# Designing a minibinder for a DUF4402 protein

The target is a DUF4402 domain-containing protein from Flavobacteriaceae. Its binding site consists mostly of β-strands, with some adjoining loops.

Target sequence: MKPLKTIFLGLLFLIAANLSAQNFYIYPEQALEFGDFIVAGTGGTVTVTNSGMRSSSGTIQLLNSEYYPAIFTISTDNPAPINIIIEVSRESLINSEGTTMMMASVSTIADTYTIQAGKPVQVRIGGTIQVNSGVFSPGEFQGNISITVSPNSE

Starting binder, 65 residues: QETETQRLEPRPVDKKEIYRRIAKELFPGVNVEEMNEEKLNRLVAAKGQKLKRAAFFLELILRYQ

Predicted complex (target, then binder):
């Protein structure tokens, strides 16, 4: 199965899409990453905002590391405006031993956007993970954040 | 109604360099710059049960009309 690696963004790719029904295109730019941290005591939270700021609460010590909100761009060749809806669903993060960590909340700027030819939009998504005192397993915790993008008008 | 899915993995990381940076933060005063990877791994592993990294794969699902 070939991955869709739209590495980026030649305007020429958009021209080829003019042949059929209303289409929009998504260009993933970054995954949601919380970086490295140490958990002590009763635990707490780690937050990455949709603007790219990181903070913590409780007994979490943030370590110098990279962190990022999720970012993707939505575009269309349609000269008329198209309304789109974004729906976010998320799963628990899991490490290699099967220990889980829960994402308590997701932050977005908006649930709906308007796009048209020449006016793409950037969507930024942050979140907060809850790290409870009982989560002492080390390692990398990973999960999926699934974003469904669909047209709003029929 | 048709769907199309794209997925973006978190950025790959150089574990040796990450372990060096973490060891430097966890053990100030220890010269970690000259440690080999095996020694770095043991040093970080001694504190590793508290150390976590969290990331989400980004999964994008398009729904067409």

The binder's long second strand, residues 50–63, forms backbone hydrogen bonds with target segments Leu32–Val39 and Gly139–Val149. Its first strand, a loop and a helix make further contacts.

All structures and binding effects here are computed predictions, not experimental findings. Each design is made from, and compared with, the current lead, initially the starting binder.

## 1. Binder position 57

Does the binder hold the target more tightly with threonine in place of Phe57?

Prediction: Yes, much more tightly. Phe57 rests against target Gln142. Threonine gives up that contact but keeps the backbone bonds to target Gly143 and Ile145, while binder Leu58 gains contact with target Pro28. A small, β-branched residue favors strands and may suit this polar spot better than a ring. This design becomes the current lead.

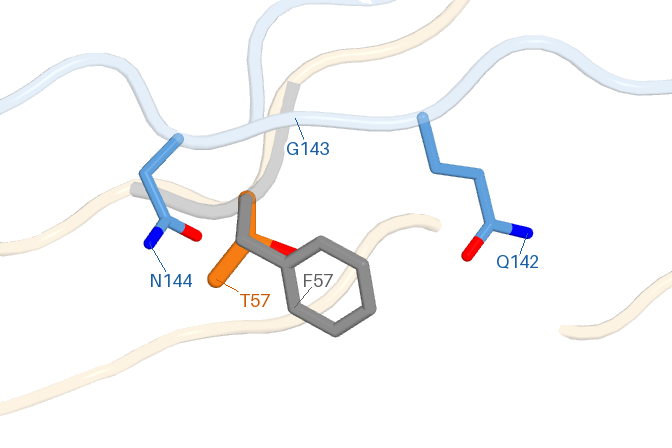
Threonine (orange) in place of binder Phe57 (gray), with target Gln142, Gly143 and Asn144 (blue). Dashes in these pictures mark polar contacts in a single prediction; the text follows the consensus of the predictions, so the two can differ.

## 2. Binder position 61

Is leucine in place of Ile61 likely to strengthen binding?

Prediction: No, it is probably neutral. Both residues bond through the backbone to target Ile147 and Val149, so side-chain branching seems to matter little. Binder Lys52 loses contact with target Met101. Ile61 stays.

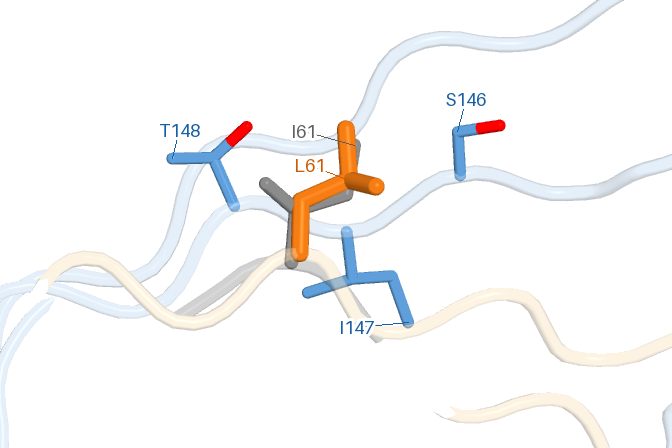
Leucine in place of binder Ile61, with target Ser146, Ile147 and Thr148.

## 3. Binder position 55

Does phenylalanine in place of Ala55 make the binder less effective?

Prediction: Yes, far less effective. Ala55 lies against target Glu33 and forms a backbone bond with target Phe141. With phenylalanine, the complex cannot be modelled reliably. The ring may be too bulky for these closely paired strands. Ala55 stays.

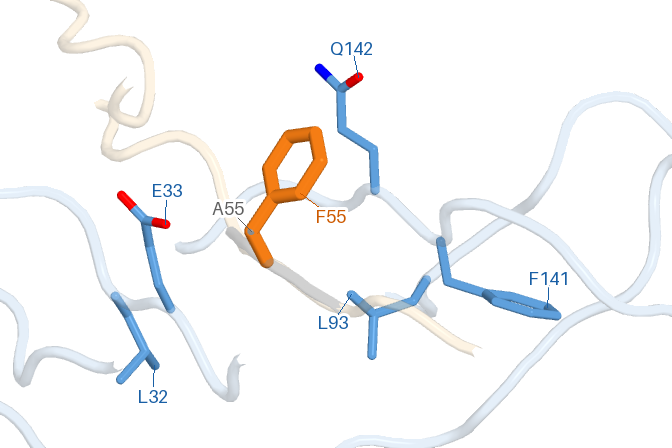
Phenylalanine in place of binder Ala55, with target Leu32, Glu33, Leu93, Phe141 and Gln142.

## 4. Binder position 58

Does the variant with methionine in place of Leu58 bind more tightly?

Prediction: No, binding is essentially unchanged. Methionine meets target Pro28, Phe72 and Ile147 just as leucine does, suggesting that either hydrophobic chain fits. Binder Glu59 loses its packing against target Ser146. Leu58 stays.

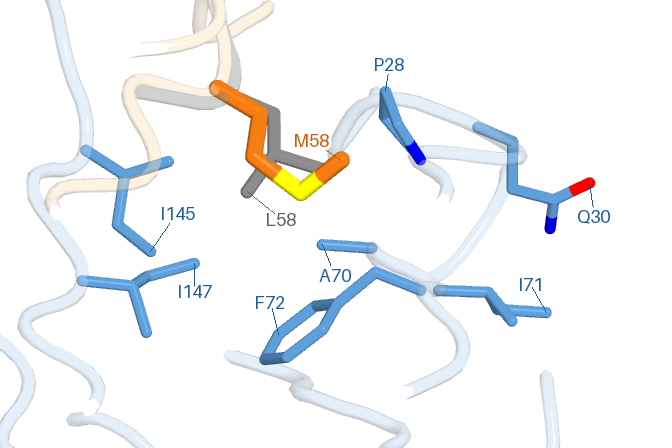
Methionine in place of binder Leu58, with target Pro28, Phe72 and Ile147.

## 5. Binder positions 8 and 56

Are glutamine in place of Leu8 and isoleucine in place of Phe56 likely to strengthen binding?

Prediction: No, they probably weaken it greatly. In the current lead, Leu8 covers target Pro28, Glu29 and Gln30, and Phe56 fills a pocket including target Leu32, Phe34, Leu93, Met103 and Ile145. The variant has no dependable bound structure. Glutamine's polarity or isoleucine's shorter, branched shape could be responsible. Neither mutation is kept.

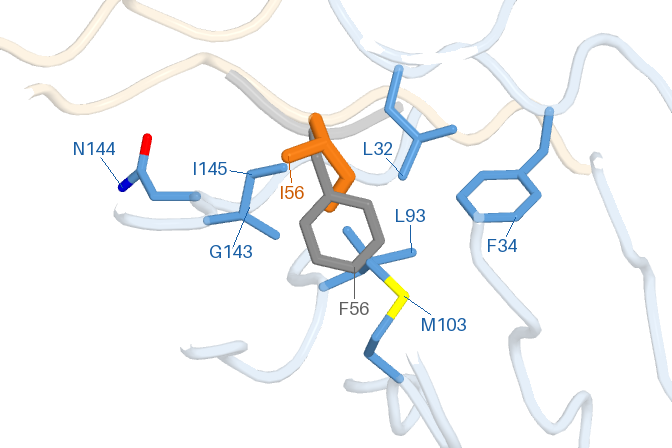
Isoleucine in place of binder Phe56, with target Leu32, Phe34, Leu93, Met103 and Ile145.

## 6. Binder position 53

Does lysine in place of Arg53 make the binder less effective?

Prediction: Yes, much less effective. Arg53 forms a salt bridge with target Asp36, leans on target Glu140 and makes backbone bonds to target Gly139 and Phe141. Lysine keeps the charge, yet its binding arrangement is uncertain. Arginine's broader tip, with more hydrogen-bond donors, may better suit this acidic patch. Arg53 stays.

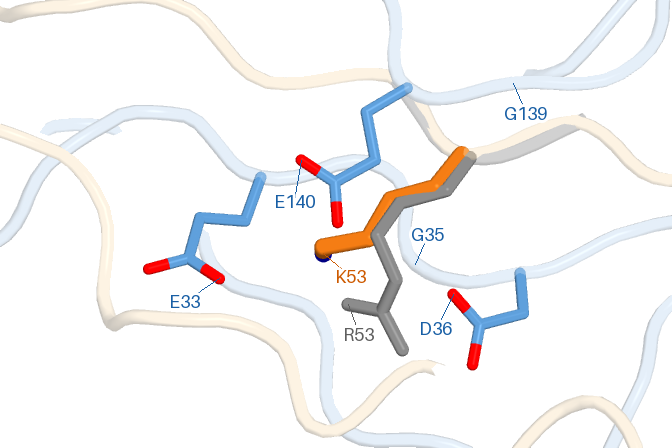
Lysine in place of binder Arg53, with target Glu33, Asp36 and Glu140.

## 7. Binder position 22

Does threonine in place of Ile22 give tighter binding?

Prediction: No, binding is about the same. Either residue touches target Leu63 from the binder's first helix, so this contact apparently tolerates a smaller, more polar group. Ile22 stays.

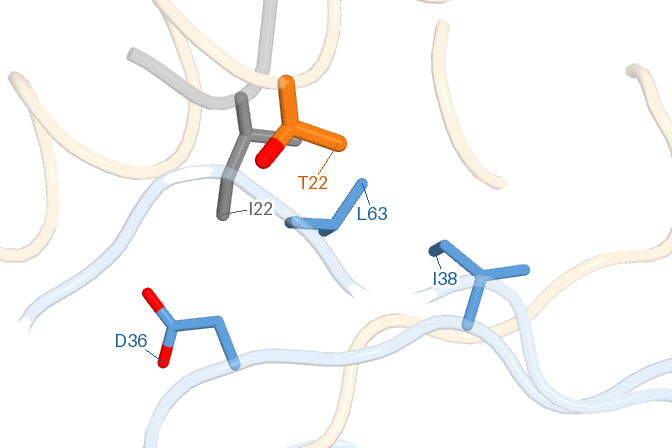
Threonine in place of binder Ile22, with target Asp36, Ile38 and Leu63.

## 8. Binder position 52

Is isoleucine in place of Lys52 likely to strengthen binding?

Prediction: Yes, likely by a large margin. Lysine lies among target Phe37, Val39, Met101 and Phe141 and hydrogen-bonds to the backbone of target Ser137. Isoleucine keeps both phenylalanine contacts and the backbone bond to Phe37, trading the rest for target Pro138. Removing a charge from these hydrophobic surroundings plausibly explains the gain. Binder Glu25, Leu26 and Asn41 also pick up contacts. This design becomes the current lead.

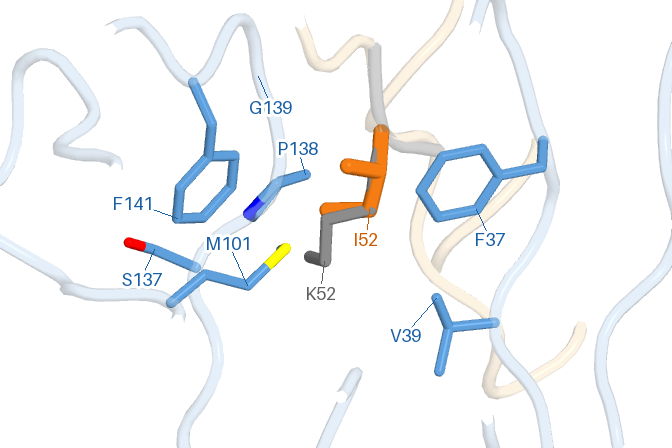
Isoleucine in place of binder Lys52, with target Phe37, Val39, Met101, Pro138 and Phe141.

## 9. Binder positions 54 and 56

Do isoleucine in place of Ala54 and tyrosine in place of Phe56 make the binder less effective?

Prediction: Yes, far less effective. Alanine packs against target Phe37, whereas isoleucine also reaches target Phe34, Leu93, Met101 and Ile129. Tyrosine stays in the pocket but loses target Ile129 and Gly143, and binder Glu25, Asn41 and Gln49 lose contacts too. Crowding at 54 or a buried hydroxyl at 56 could be the cost, but the effects cannot be separated. Neither mutation is kept.

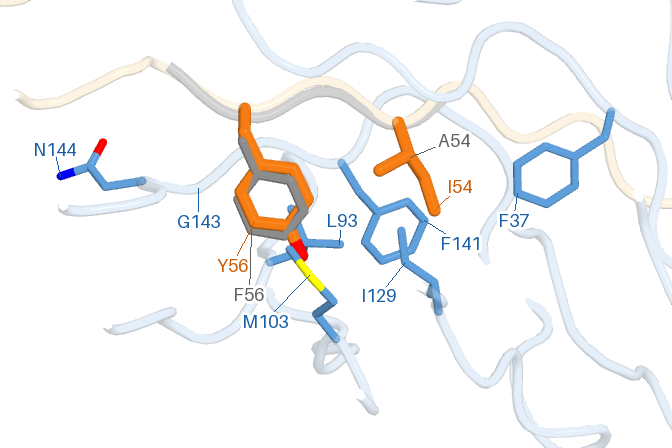
Isoleucine and tyrosine in place of binder Ala54 and Phe56, with target Phe37, Leu93, Met103 and Ile129.

## 10. Binder positions 11 and 21

Does the variant with leucine in place of Arg11 and histidine in place of Arg21 bind more tightly?

Prediction: No, binding is weaker. Arg11, in a loop, hydrogen-bonds to target Gln30 and Glu33 and rests on target Tyr68, while leucine only grazes Glu33. Histidine loses Arg21's faint contact with target Asn64 and Ser65, and binder Leu58 leaves target Ala31. These losses do not establish the cause, though leucine may be poorly suited to such polar surroundings. Neither mutation is kept.

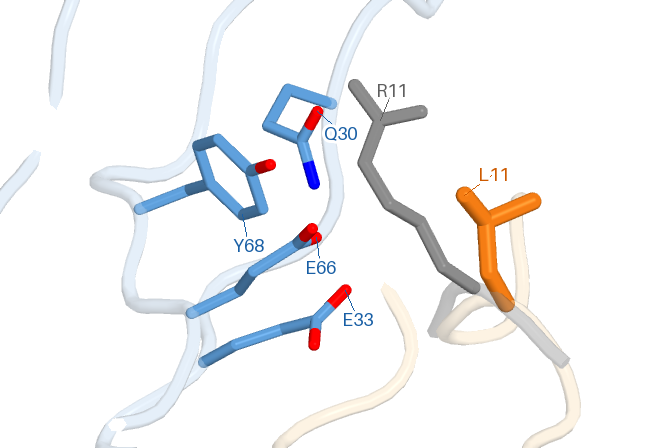
Leucine in place of binder Arg11, with target Gln30, Glu33, Glu66 and Tyr68.

## 11. Binder positions 21 and 52

Are glutamine in place of Arg21 and valine in place of Ile52 likely to strengthen binding?

Prediction: No, the pair is probably neutral. Glutamine makes no lasting target contact, but Arg21 makes little to begin with. Valine keeps target Phe37 and Phe141 and exchanges Pro138 for Val39 and Phe136, consistent with this pocket accepting either branched hydrophobic residue. The current lead stays.

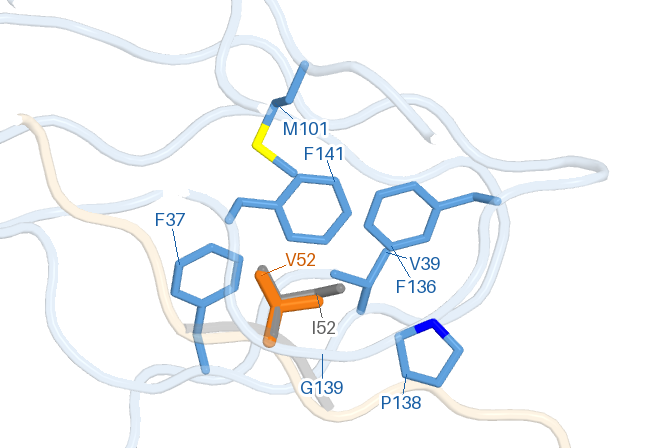
Valine in place of binder Ile52, with target Phe37, Val39, Phe136, Pro138 and Phe141.

## 12. Binder positions 10 and 25

Do valine in place of Pro10 and aspartate in place of Glu25 make the binder less effective?

Prediction: No, it is about equally effective. Valine keeps target Glu33 but loses Ala31. The shorter aspartate gives up Glu25's packing on target Leu63 and its bond to the target Asn64 backbone. Binder Arg11 also loses contacts, while binder Arg21 gains a salt bridge to target Glu66, perhaps compensating. Neither mutation is kept.

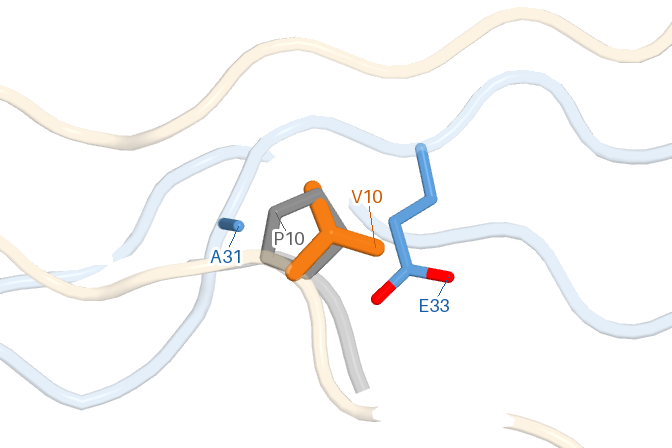
Valine in place of binder Pro10, with target Ala31 and Glu33.

## 13. Binder position 56

Does the variant with methionine in place of Phe56 bind more tightly?

Prediction: No, binding is essentially unchanged. Methionine retains all of phenylalanine's contacts except target Ile129. The pocket apparently does not require a ring, as a long, flexible, nonpolar chain also serves. Phe56 stays.

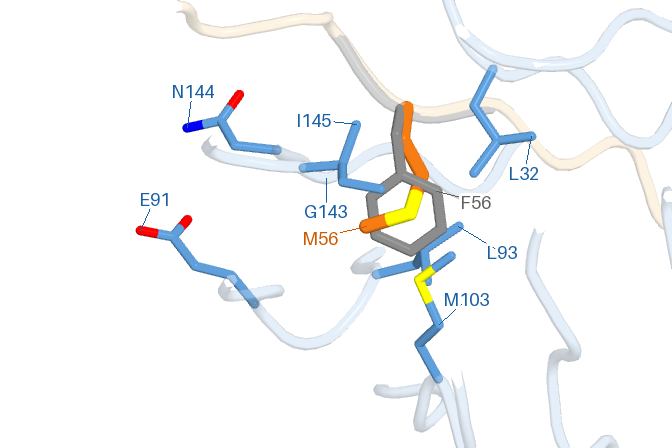
Methionine in place of binder Phe56, with target Leu32, Leu93, Met103 and Ile145.

## 14. Binder positions 18 and 60

Are arginine in place of Ile18 and valine in place of Leu60 likely to strengthen binding?

Prediction: Yes, likely. Ile18 hardly reaches target Asp36, whereas arginine forms salt bridges from the helix to target Asp36 and Glu140. Binder Arg53 and Lys15 lose their respective bridges to those residues. Valine keeps target Ile26 and Phe72 but releases Pro28 and Ile147, and binder Gln6 now packs against target Ile26 and Pro28. Better charge pairing, valine's preference for strands, or both could account for the gain. This design, with both mutations, becomes the current lead.

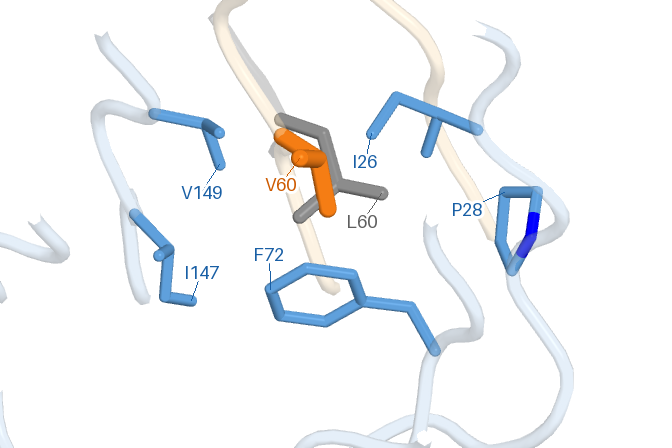
Valine in place of binder Leu60, with target Ile26, Pro28, Phe72 and Ile147.

## 15. Binder position 10

Does glutamine in place of Pro10 make the binder less effective?

Prediction: No, it is about as effective. Like valine earlier, glutamine keeps target Glu33 and loses Ala31. Binder Arg11 and Arg53 gain salt bridges to target Glu33 and Asp36, respectively, without evident benefit. This loop position seems permissive. Pro10 stays.

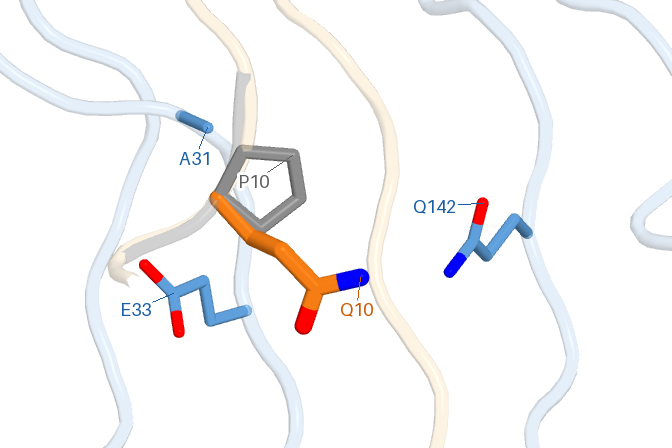
Glutamine in place of binder Pro10, with target Ala31, Glu33 and Gln142.

## 16. Binder position 50

Does leucine in place of Lys50 give tighter binding?

Prediction: No, binding is about the same. Both residues make backbone bonds with target Val39 and lie against target Phe136 and Pro138. Leucine trades a hydrogen bond to target Ser133 for packing on Ser137, perhaps an even exchange, and binder Ile52 shifts toward target Val39 and Met101. Lys50 stays.

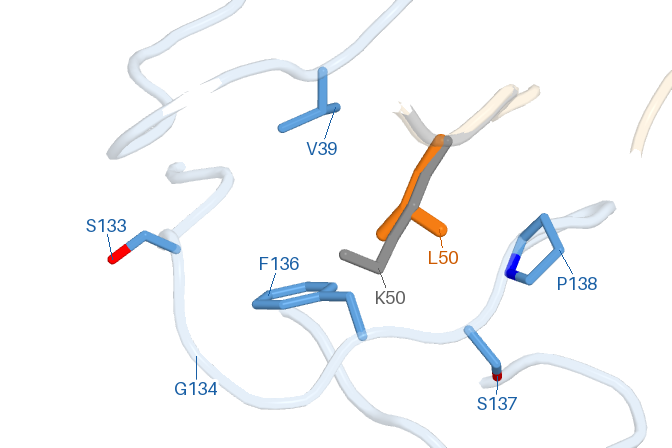
Leucine in place of binder Lys50, with target Val39, Ser133, Phe136, Ser137 and Pro138.

## 17. Binder position 63

Is tyrosine in place of Arg63 likely to strengthen binding?

Prediction: No, it is probably neutral. Both residues rest on target Thr148 and bond through the backbone to target Val149, so charge seems unimportant at this end of the strand. Arg63 stays.

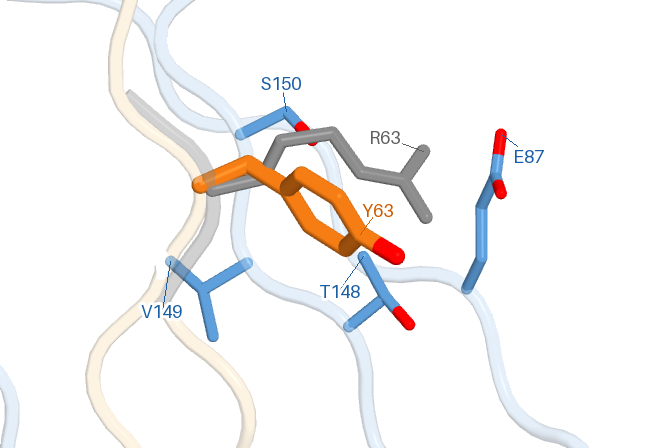
Tyrosine in place of binder Arg63, with target Glu87, Thr148, Val149 and Ser150.

## 18. Binder position 11

Does alanine in place of Arg11 make the binder less effective?

Prediction: No, it is about equally effective. Arg11 contacts target Glu33 and Tyr68, while alanine only brushes Glu33. Those contacts appear dispensable, so their loss alone is unlikely to explain design 10, where leucine itself or the accompanying histidine may be the cause. Arg11 stays.

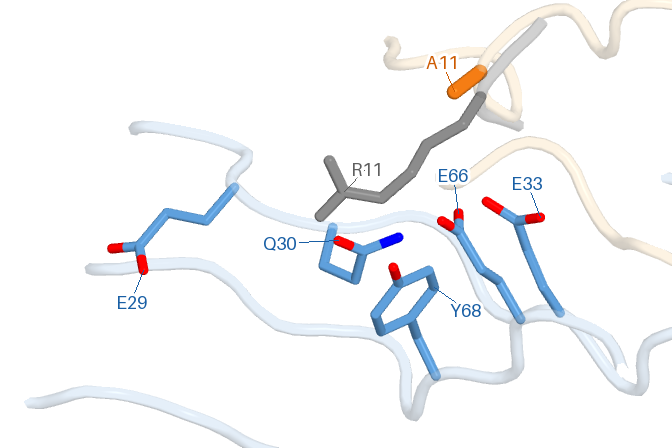
Alanine in place of binder Arg11, with target Gln30, Glu33, Glu66 and Tyr68.

## What the target wants from a binder

The best overall is design 14, carrying Arg18, Ile52, Thr57 and Val60. It is predicted to bind far better than the starting binder, with a confidently modelled interface.

Final sequence: QETETQRLEPRPVDKKERYRRIAKELFPGVNVEEMNEEKLNRLVAAKGQKLIRAAFTLEVILRYQ

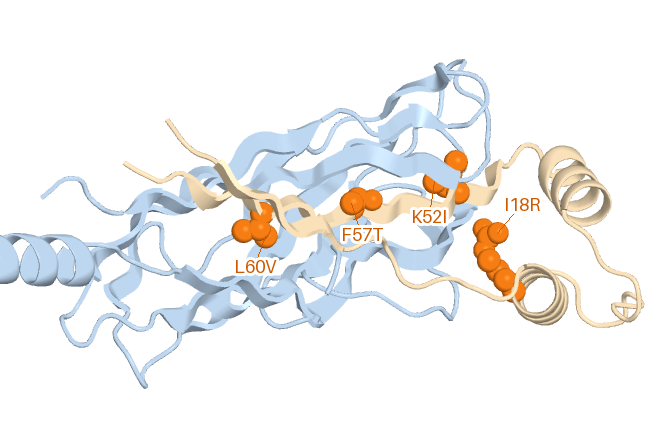
The final complex, with the target pale blue, the binder pale orange and side chains that differ from the start as orange spheres.

The predictions favor a long binder strand, paired through its backbone with the target, with hydrophobic side chains at alternating positions. They support isoleucine or valine at binder position 52 against target Phe37 and Phe141, phenylalanine or methionine at 56 in the pocket around target Leu93, and leucine or methionine at 58. Binder Ala54, Val60 and Leu62 complete this face.

On the strand's other face, they favor arginine at 53 beside the target's acidic residues, alanine at 55 and threonine at 57. Binder Arg18 also meets the acidic patch, though its predicted benefit is seen only together with Val60. Binder positions 10, 22, 50, 61 and 63 tolerate the substitutions tried, and 11 tolerates alanine.

The predictions argue against lysine at 52 or 53 and phenylalanine at 55 or 57. They also disfavor the binder pairs Gln8 with Ile56, Ile54 with Tyr56, and Leu11 with His21, without singling out either member of a pair.